Designing a minibinder against an Arthrobacter cupin

Our target is a cupin domain-containing protein from Arthrobacter: MSVKTAEWFSAPGLELEHQPIPAADVLAGNPGTAIRELEPLDGASVGIWEMTPGTATDTEAEEVFVVLSGKARIEFLDTGDFLDIAAGDVVRLRAGQRTAWTVTQTLRTVYFASE

We start from this 94-residue helical binder: SQEESIQTFLRLADEAAERGELEQAANVYGYLAEMVGGDPERMRALLDRHVEAHREAGSEETAREQLEWAYERAEDDPASQELIGEVLEELLSQ

The site joins a helix and loop, target A23 to N30, to a neighbouring patch that includes T57, E75, L77, R98 and A100. The binder lays its second helix across this surface, flanked by its first and fourth. Every structure and every change in binding here is a computer's prediction, not a measurement.

1. Q24R+E34N is expected to reduce affinity sharply. Binder Q24 had hydrogen-bonded to the backbone of target G29, and binder E34 had rested against target L77. The mutant cannot be placed reliably, so we cannot say which swap is responsible.

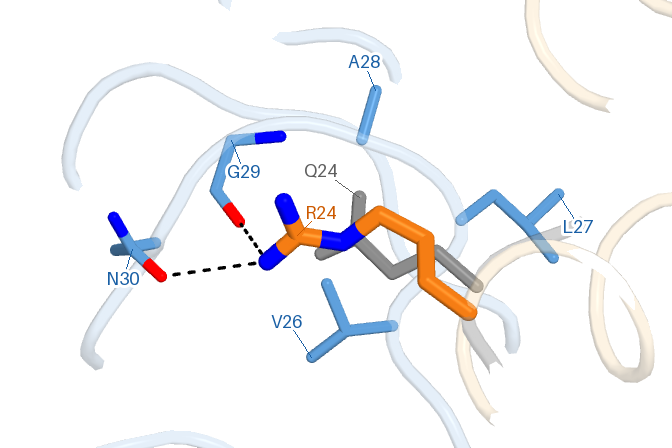
Q24R beside target V26 to N30, with the old side chain gray, the new one orange and the target's residues blue. Throughout, dashed lines are the polar contacts of just the one model drawn; only those that persist from model to model count as bonds in the text.

2. With Q24Y+V28S+Y31Q+M35S, we expect a large loss of affinity. Binder V28, Y31 and M35 had covered target L27 and L77, and smaller polar replacements probably strip away that greasy cover. The binding arrangement is now uncertain, and no swap can be blamed individually.

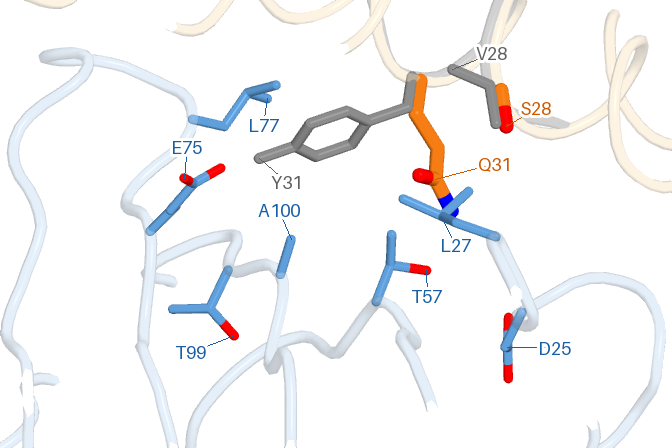
Y31Q and V28S near target L27, T57 and L77, laid onto the earlier design's pose.

3. Y31W is expected to enhance affinity, and it becomes the running best. The tryptophan keeps the tyrosine's contacts with target L27, T57, L77 and A100, and also reaches R98 and T99. This swap stands alone, so the gain is its own; the broader ring presumably fills the patch better.

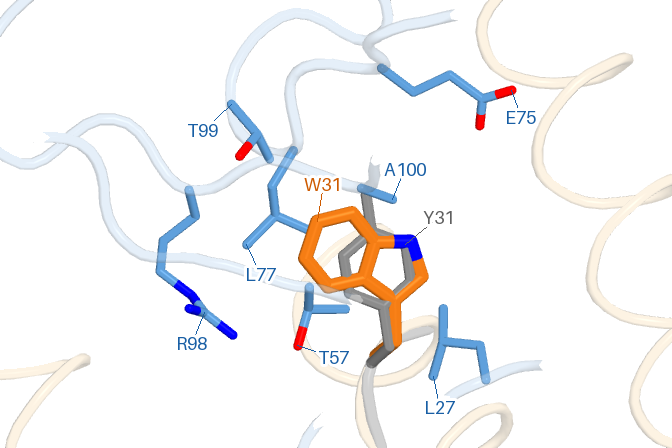
Y31W among target L27, T57, L77, R98, T99 and A100.

4. For F9Q+N27M, expected affinity falls steeply. Binder F9 had leaned on target L27 and E75, while binder N27 had hydrogen-bonded to the backbone at target A23 and V26. Methionine's side chain cannot make those bonds, and glutamine lacks the ring, but without a dependable model either explanation is tentative.

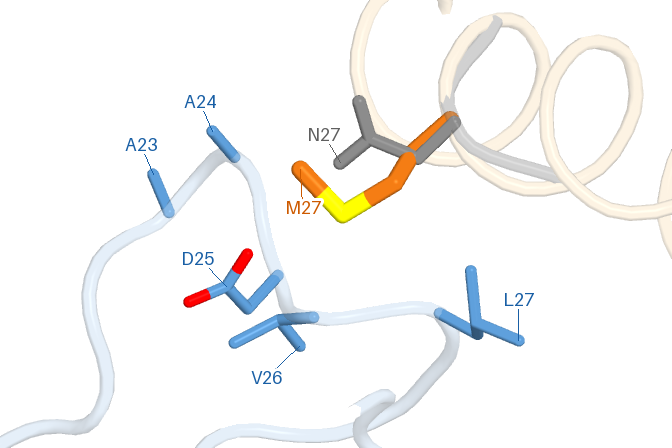
N27M beside target A23 to L27, laid onto the earlier design's pose.

5. F9L+Q24K is also expected to reduce affinity greatly. Leucine offers target L27 and E75 less surface than the phenylalanine did, and lysine brings a charge to the spot where glutamine met target G29. No convincing arrangement emerges to separate their effects.

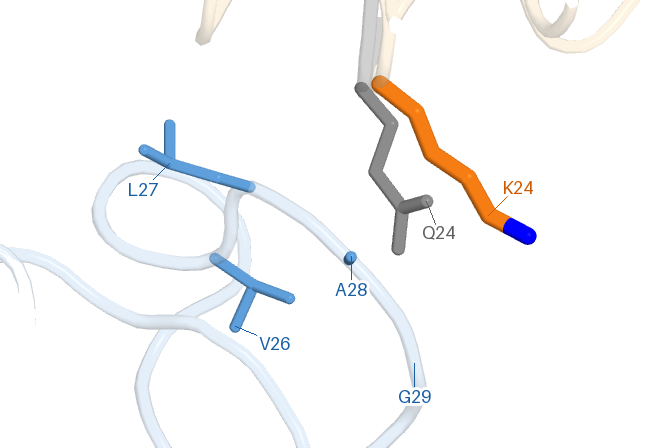
Q24K beside target V26 to G29, laid onto the earlier design's pose.

6. Next is F9Y+N27E, where we expect much weaker affinity. Tyrosine preserves the ring at binder position 9. Glutamate, however, cannot donate hydrogen bonds as N27 can, and may sit badly against the target's backbone oxygens. That is inference, since the mutant's placement is unresolved.

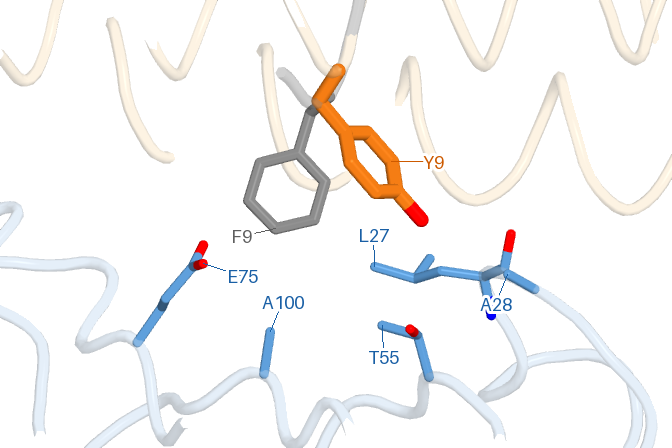
F9Y near target L27, E75 and A100, laid onto the earlier design's pose.

7. S5K+L12M+E34R+R73H brings a large expected drop in affinity. It replaces the serine bonded to target E75, alters the side chains meeting target L27, A28 and L77, and removes an arginine from beside target R98. With no trustworthy model of the complex, the cause stays open.

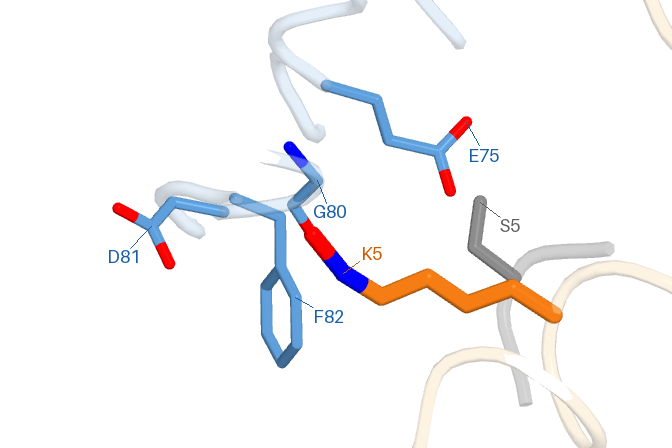
S5K near target E75, G80, D81 and F82.

8. S1T+N27Q is expected to cut affinity heavily. Binder S1 only grazed target G80, making position 27 the likelier cause. Glutamine keeps the amide but adds a carbon, perhaps overshooting the backbone at target A23 and V26, though this mutant cannot be positioned with confidence either.

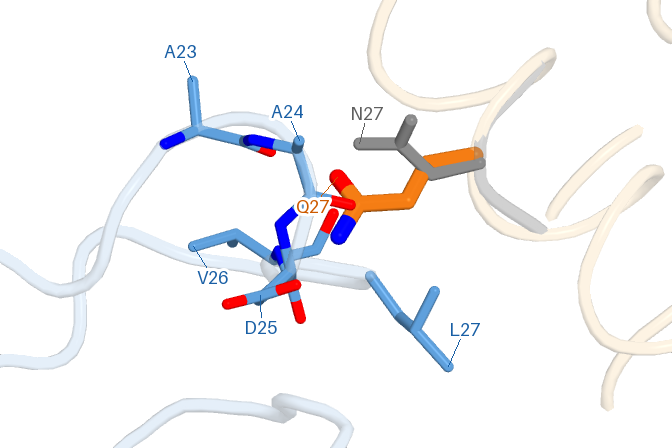
N27Q beside target A23 to L27, laid onto the earlier design's pose.

9. F9Y+Q66S is expected to enhance affinity and takes over as the running best. The tyrosine stays against target L27 and E75 and adds a hydrogen bond to E75, while the serine gives up a faint contact with target A24. The new bond is the plausible source of the gain. This also casts suspicion on N27E in mutant 6, which shared F9Y.

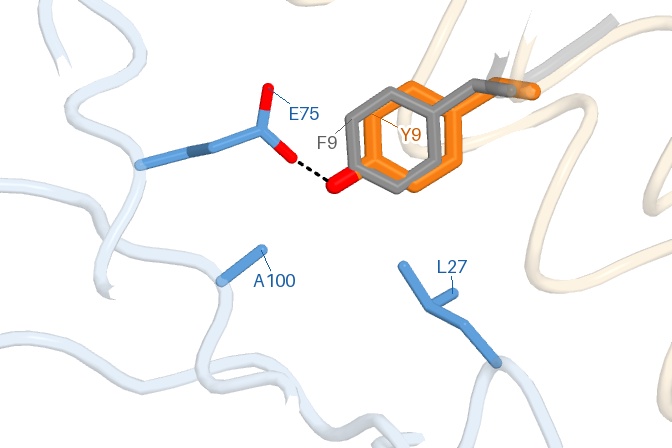
F9Y with target L27, E75 and A100.

10. With E23M+S66Q+W69E+R73Y, expected affinity rises, and we carry all four swaps forward. Binder Y73 stays against target R98 without arginine's like charge, and hydrogen-bonds to target T59. The restored binder Q66 bonds to the backbone of target A24, and binder M23 brushes target A23. Binder E69 makes no lasting contact, and W31 slips off target R98. We cannot divide the credit.

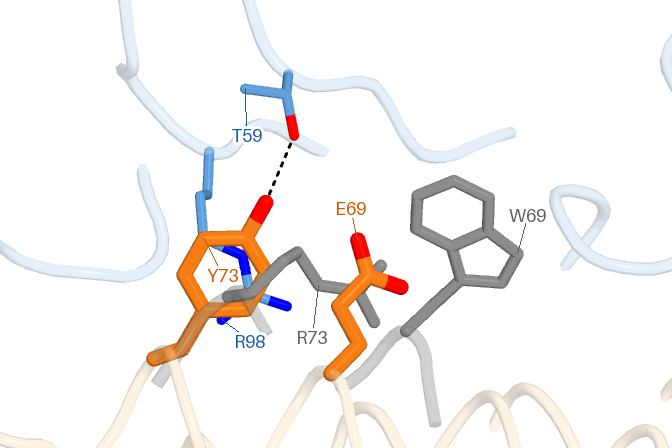
R73Y and W69E, with target T59 and R98.

11. Q24K+A53L is expected to enhance affinity, giving a new running best. The lysine leaves target A28, keeps the bond to G29 and adds one to N30; binder L53 stays clear of the target. Elsewhere, binder W31 regains target R98, and binder Y73 trades its T59 bond for one to target D78 while meeting L77. Either swap could contribute. Since lysine is accommodated here, F9L looks the likelier problem in mutant 5, although the surrounding design has changed.

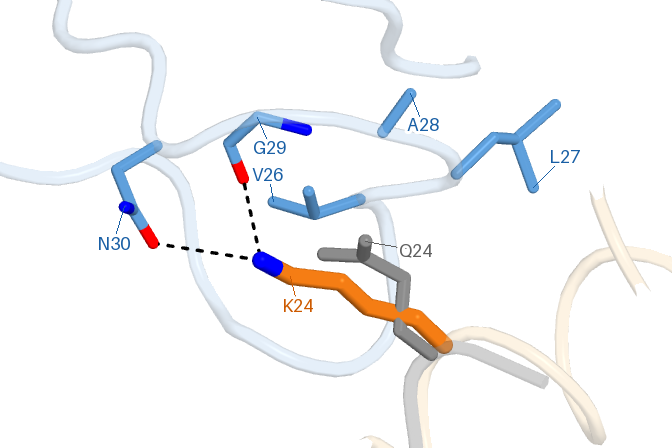
Q24K beside target V26, G29 and N30.

12. We expect W31F+M35S to reduce affinity. The smaller ring no longer reaches target R98 or T99, and serine hardly meets target L77, which methionine had covered. Binder Y73 also loses target L77 and D78. Thinner packing across this patch probably explains the decline.

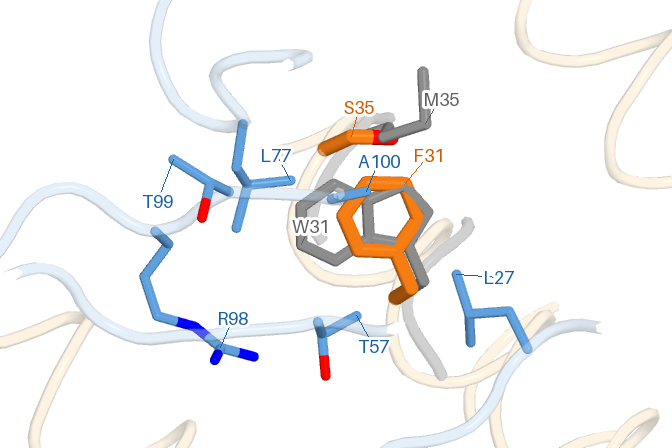
W31F and M35S near target L27, L77, R98 and T99.

13. K24R+W31F+E34Y+Y73D is expected to reduce affinity severely. Arginine keeps the bond to target G29 but misses N30, and phenylalanine again falls short of R98 and T99. Binder E34's salt bridge with target R98 disappears, as does Y73's bond to target D78, whose charge may repel the new aspartate. Binder M23 and Q66 lose their contacts too, so the damage looks widespread.

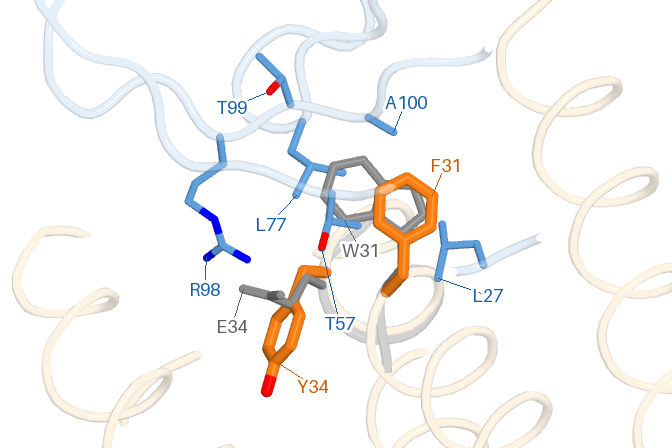
W31F and E34Y near target L77, R98 and T99.

14. For K24E+E34D, the expectation is lower affinity. Glutamate lies against target L27 and A28 without bonding to G29 or N30. Aspartate retains the salt bridge to target R98, but binder W31 loses R98 and binder Y73 loses target L77. An acid may suit the loop poorly, though the shortened side chain at binder position 34 could also matter.

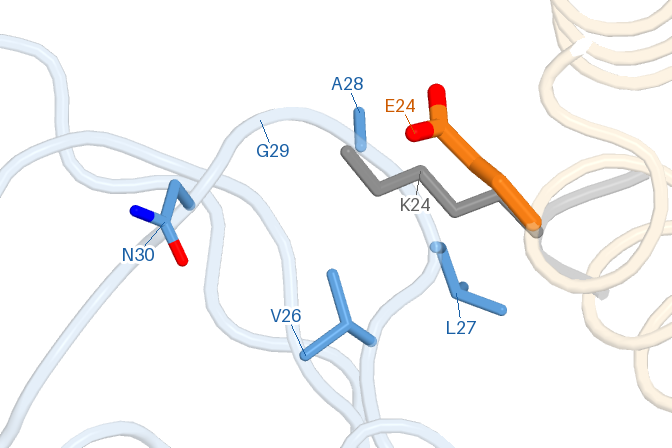
K24E beside target V26 to N30.

15. K24I+W31K carries a large expected loss of affinity. Isoleucine touches target V26 and L27 but forgoes the loop's hydrogen bonds. Lysine at binder position 31 still meets target L27 and L77, yet abandons T57, R98, T99 and A100. A thin, charged chain is probably a poor substitute for the broad ring, especially near an arginine.

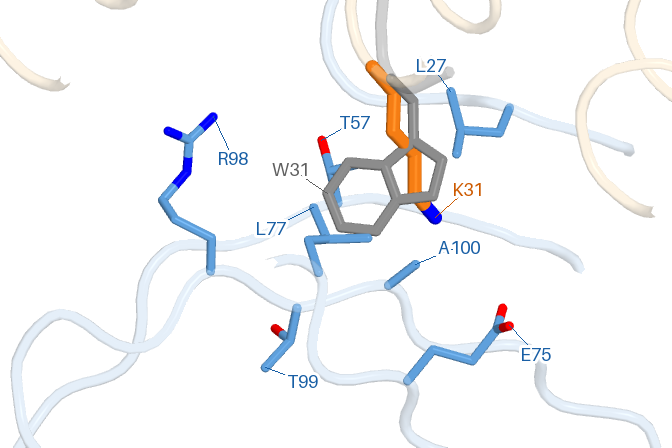
W31K among target L27, T57, L77, R98, T99 and A100.

16. K24M is expected to leave affinity about unchanged, so we keep the lysine. Methionine gives up the bonds to target G29 and N30 and settles against L27 and A28, while binder M35 drifts off target L77. Those bonds are evidently dispensable, perhaps because nonpolar contact compensates. Their loss alone therefore seems insufficient to explain mutants 14 and 15.

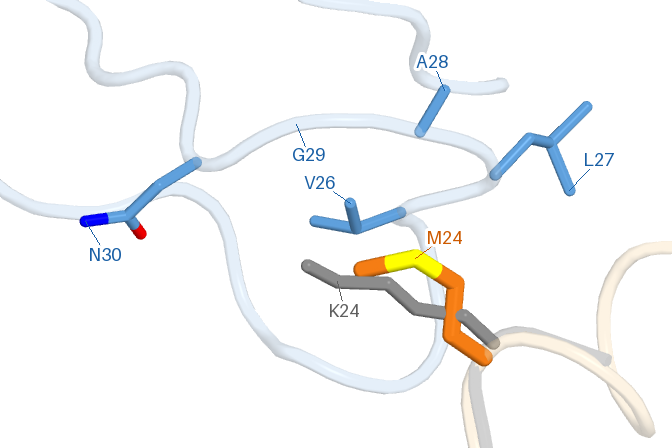
K24M beside target V26 to N30.

17. R19K+K24Q+V28T+Y73R makes little difference to expected affinity, and the running best stands. Binder K19 is away from the interface, glutamine keeps the bond to target G29, and threonine bonds to the backbone of target L27. Arginine again brings like charge beside target R98, and both the D78 bond and binder E34's salt bridge vanish. Gains may offset losses, but the contacts do not clearly explain the tie.

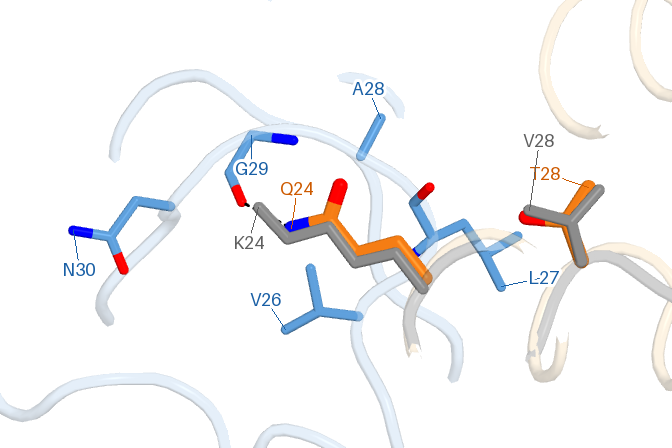
K24Q and V28T beside target V26 to N30.

18. L12F+Q66N is expected to reduce affinity drastically. Binder L12 had fitted against target A28, where phenylalanine may be too bulky, and asparagine may be too short for Q66's bond to the backbone of target A24. No reliable placement is found. Serine at position 66 was tolerated earlier, which tentatively points to L12F.

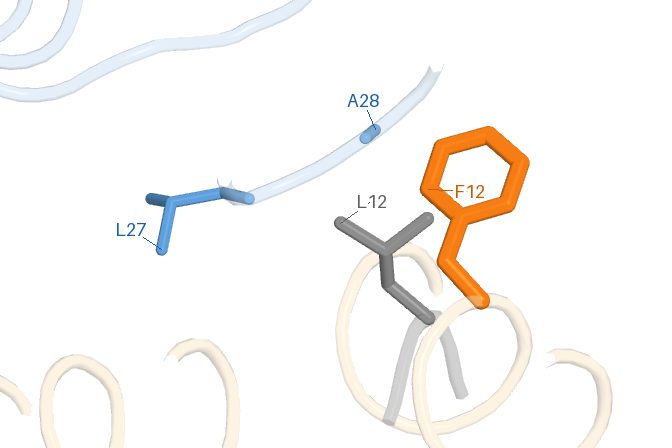
L12F beside target L27 and A28.

The best design overall is mutant 11, with a confidently modelled interface and far better predicted affinity than the start. It carries F9Y+E23M+Q24K+Y31W+A53L+W69E+R73Y.

Its sequence is: SQEESIQTYLRLADEAAERGELMKAANVYGWLAEMVGGDPERMRALLDRHVELHREAGSEETAREQLEEAYEYAEDDPASQELIGEVLEELLSQ

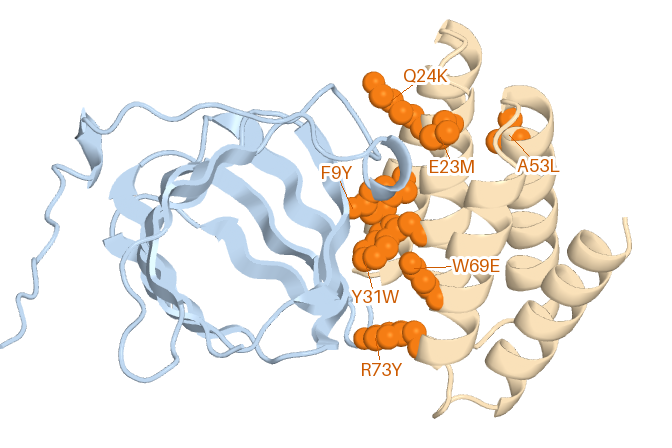
The whole final complex, with the target pale blue, the binder pale orange and side chains that differ from the start as orange spheres.

So what does this target want? The predictions favor a broad aromatic ring at binder position 31, best of all tryptophan, spanning target L27, T57, L77 and R98 to A100. They favor asparagine at binder position 27, facing the backbone of target A23 and V26, and tyrosine at position 9, joining binder S5 in bonding to target E75.

With less certainty, they favor binder L12 against target A28, V28 against target L27, M35 against target L77 and Q66 at target A24. Around target R98, they lean toward an acid at binder position 34 and tyrosine at 73, though neither the salt bridge nor the tyrosine appears essential. Binder position 24 is more forgiving, accepting lysine, methionine or glutamine along the loop.

The predictions discourage shrinking or charging the ring at binder position 31, removing the ring at 9, replacing N27, adding bulk at 12, and placing acids at 24 or 73. Those warnings rest on mutants with several swaps at once, so each remains an inference.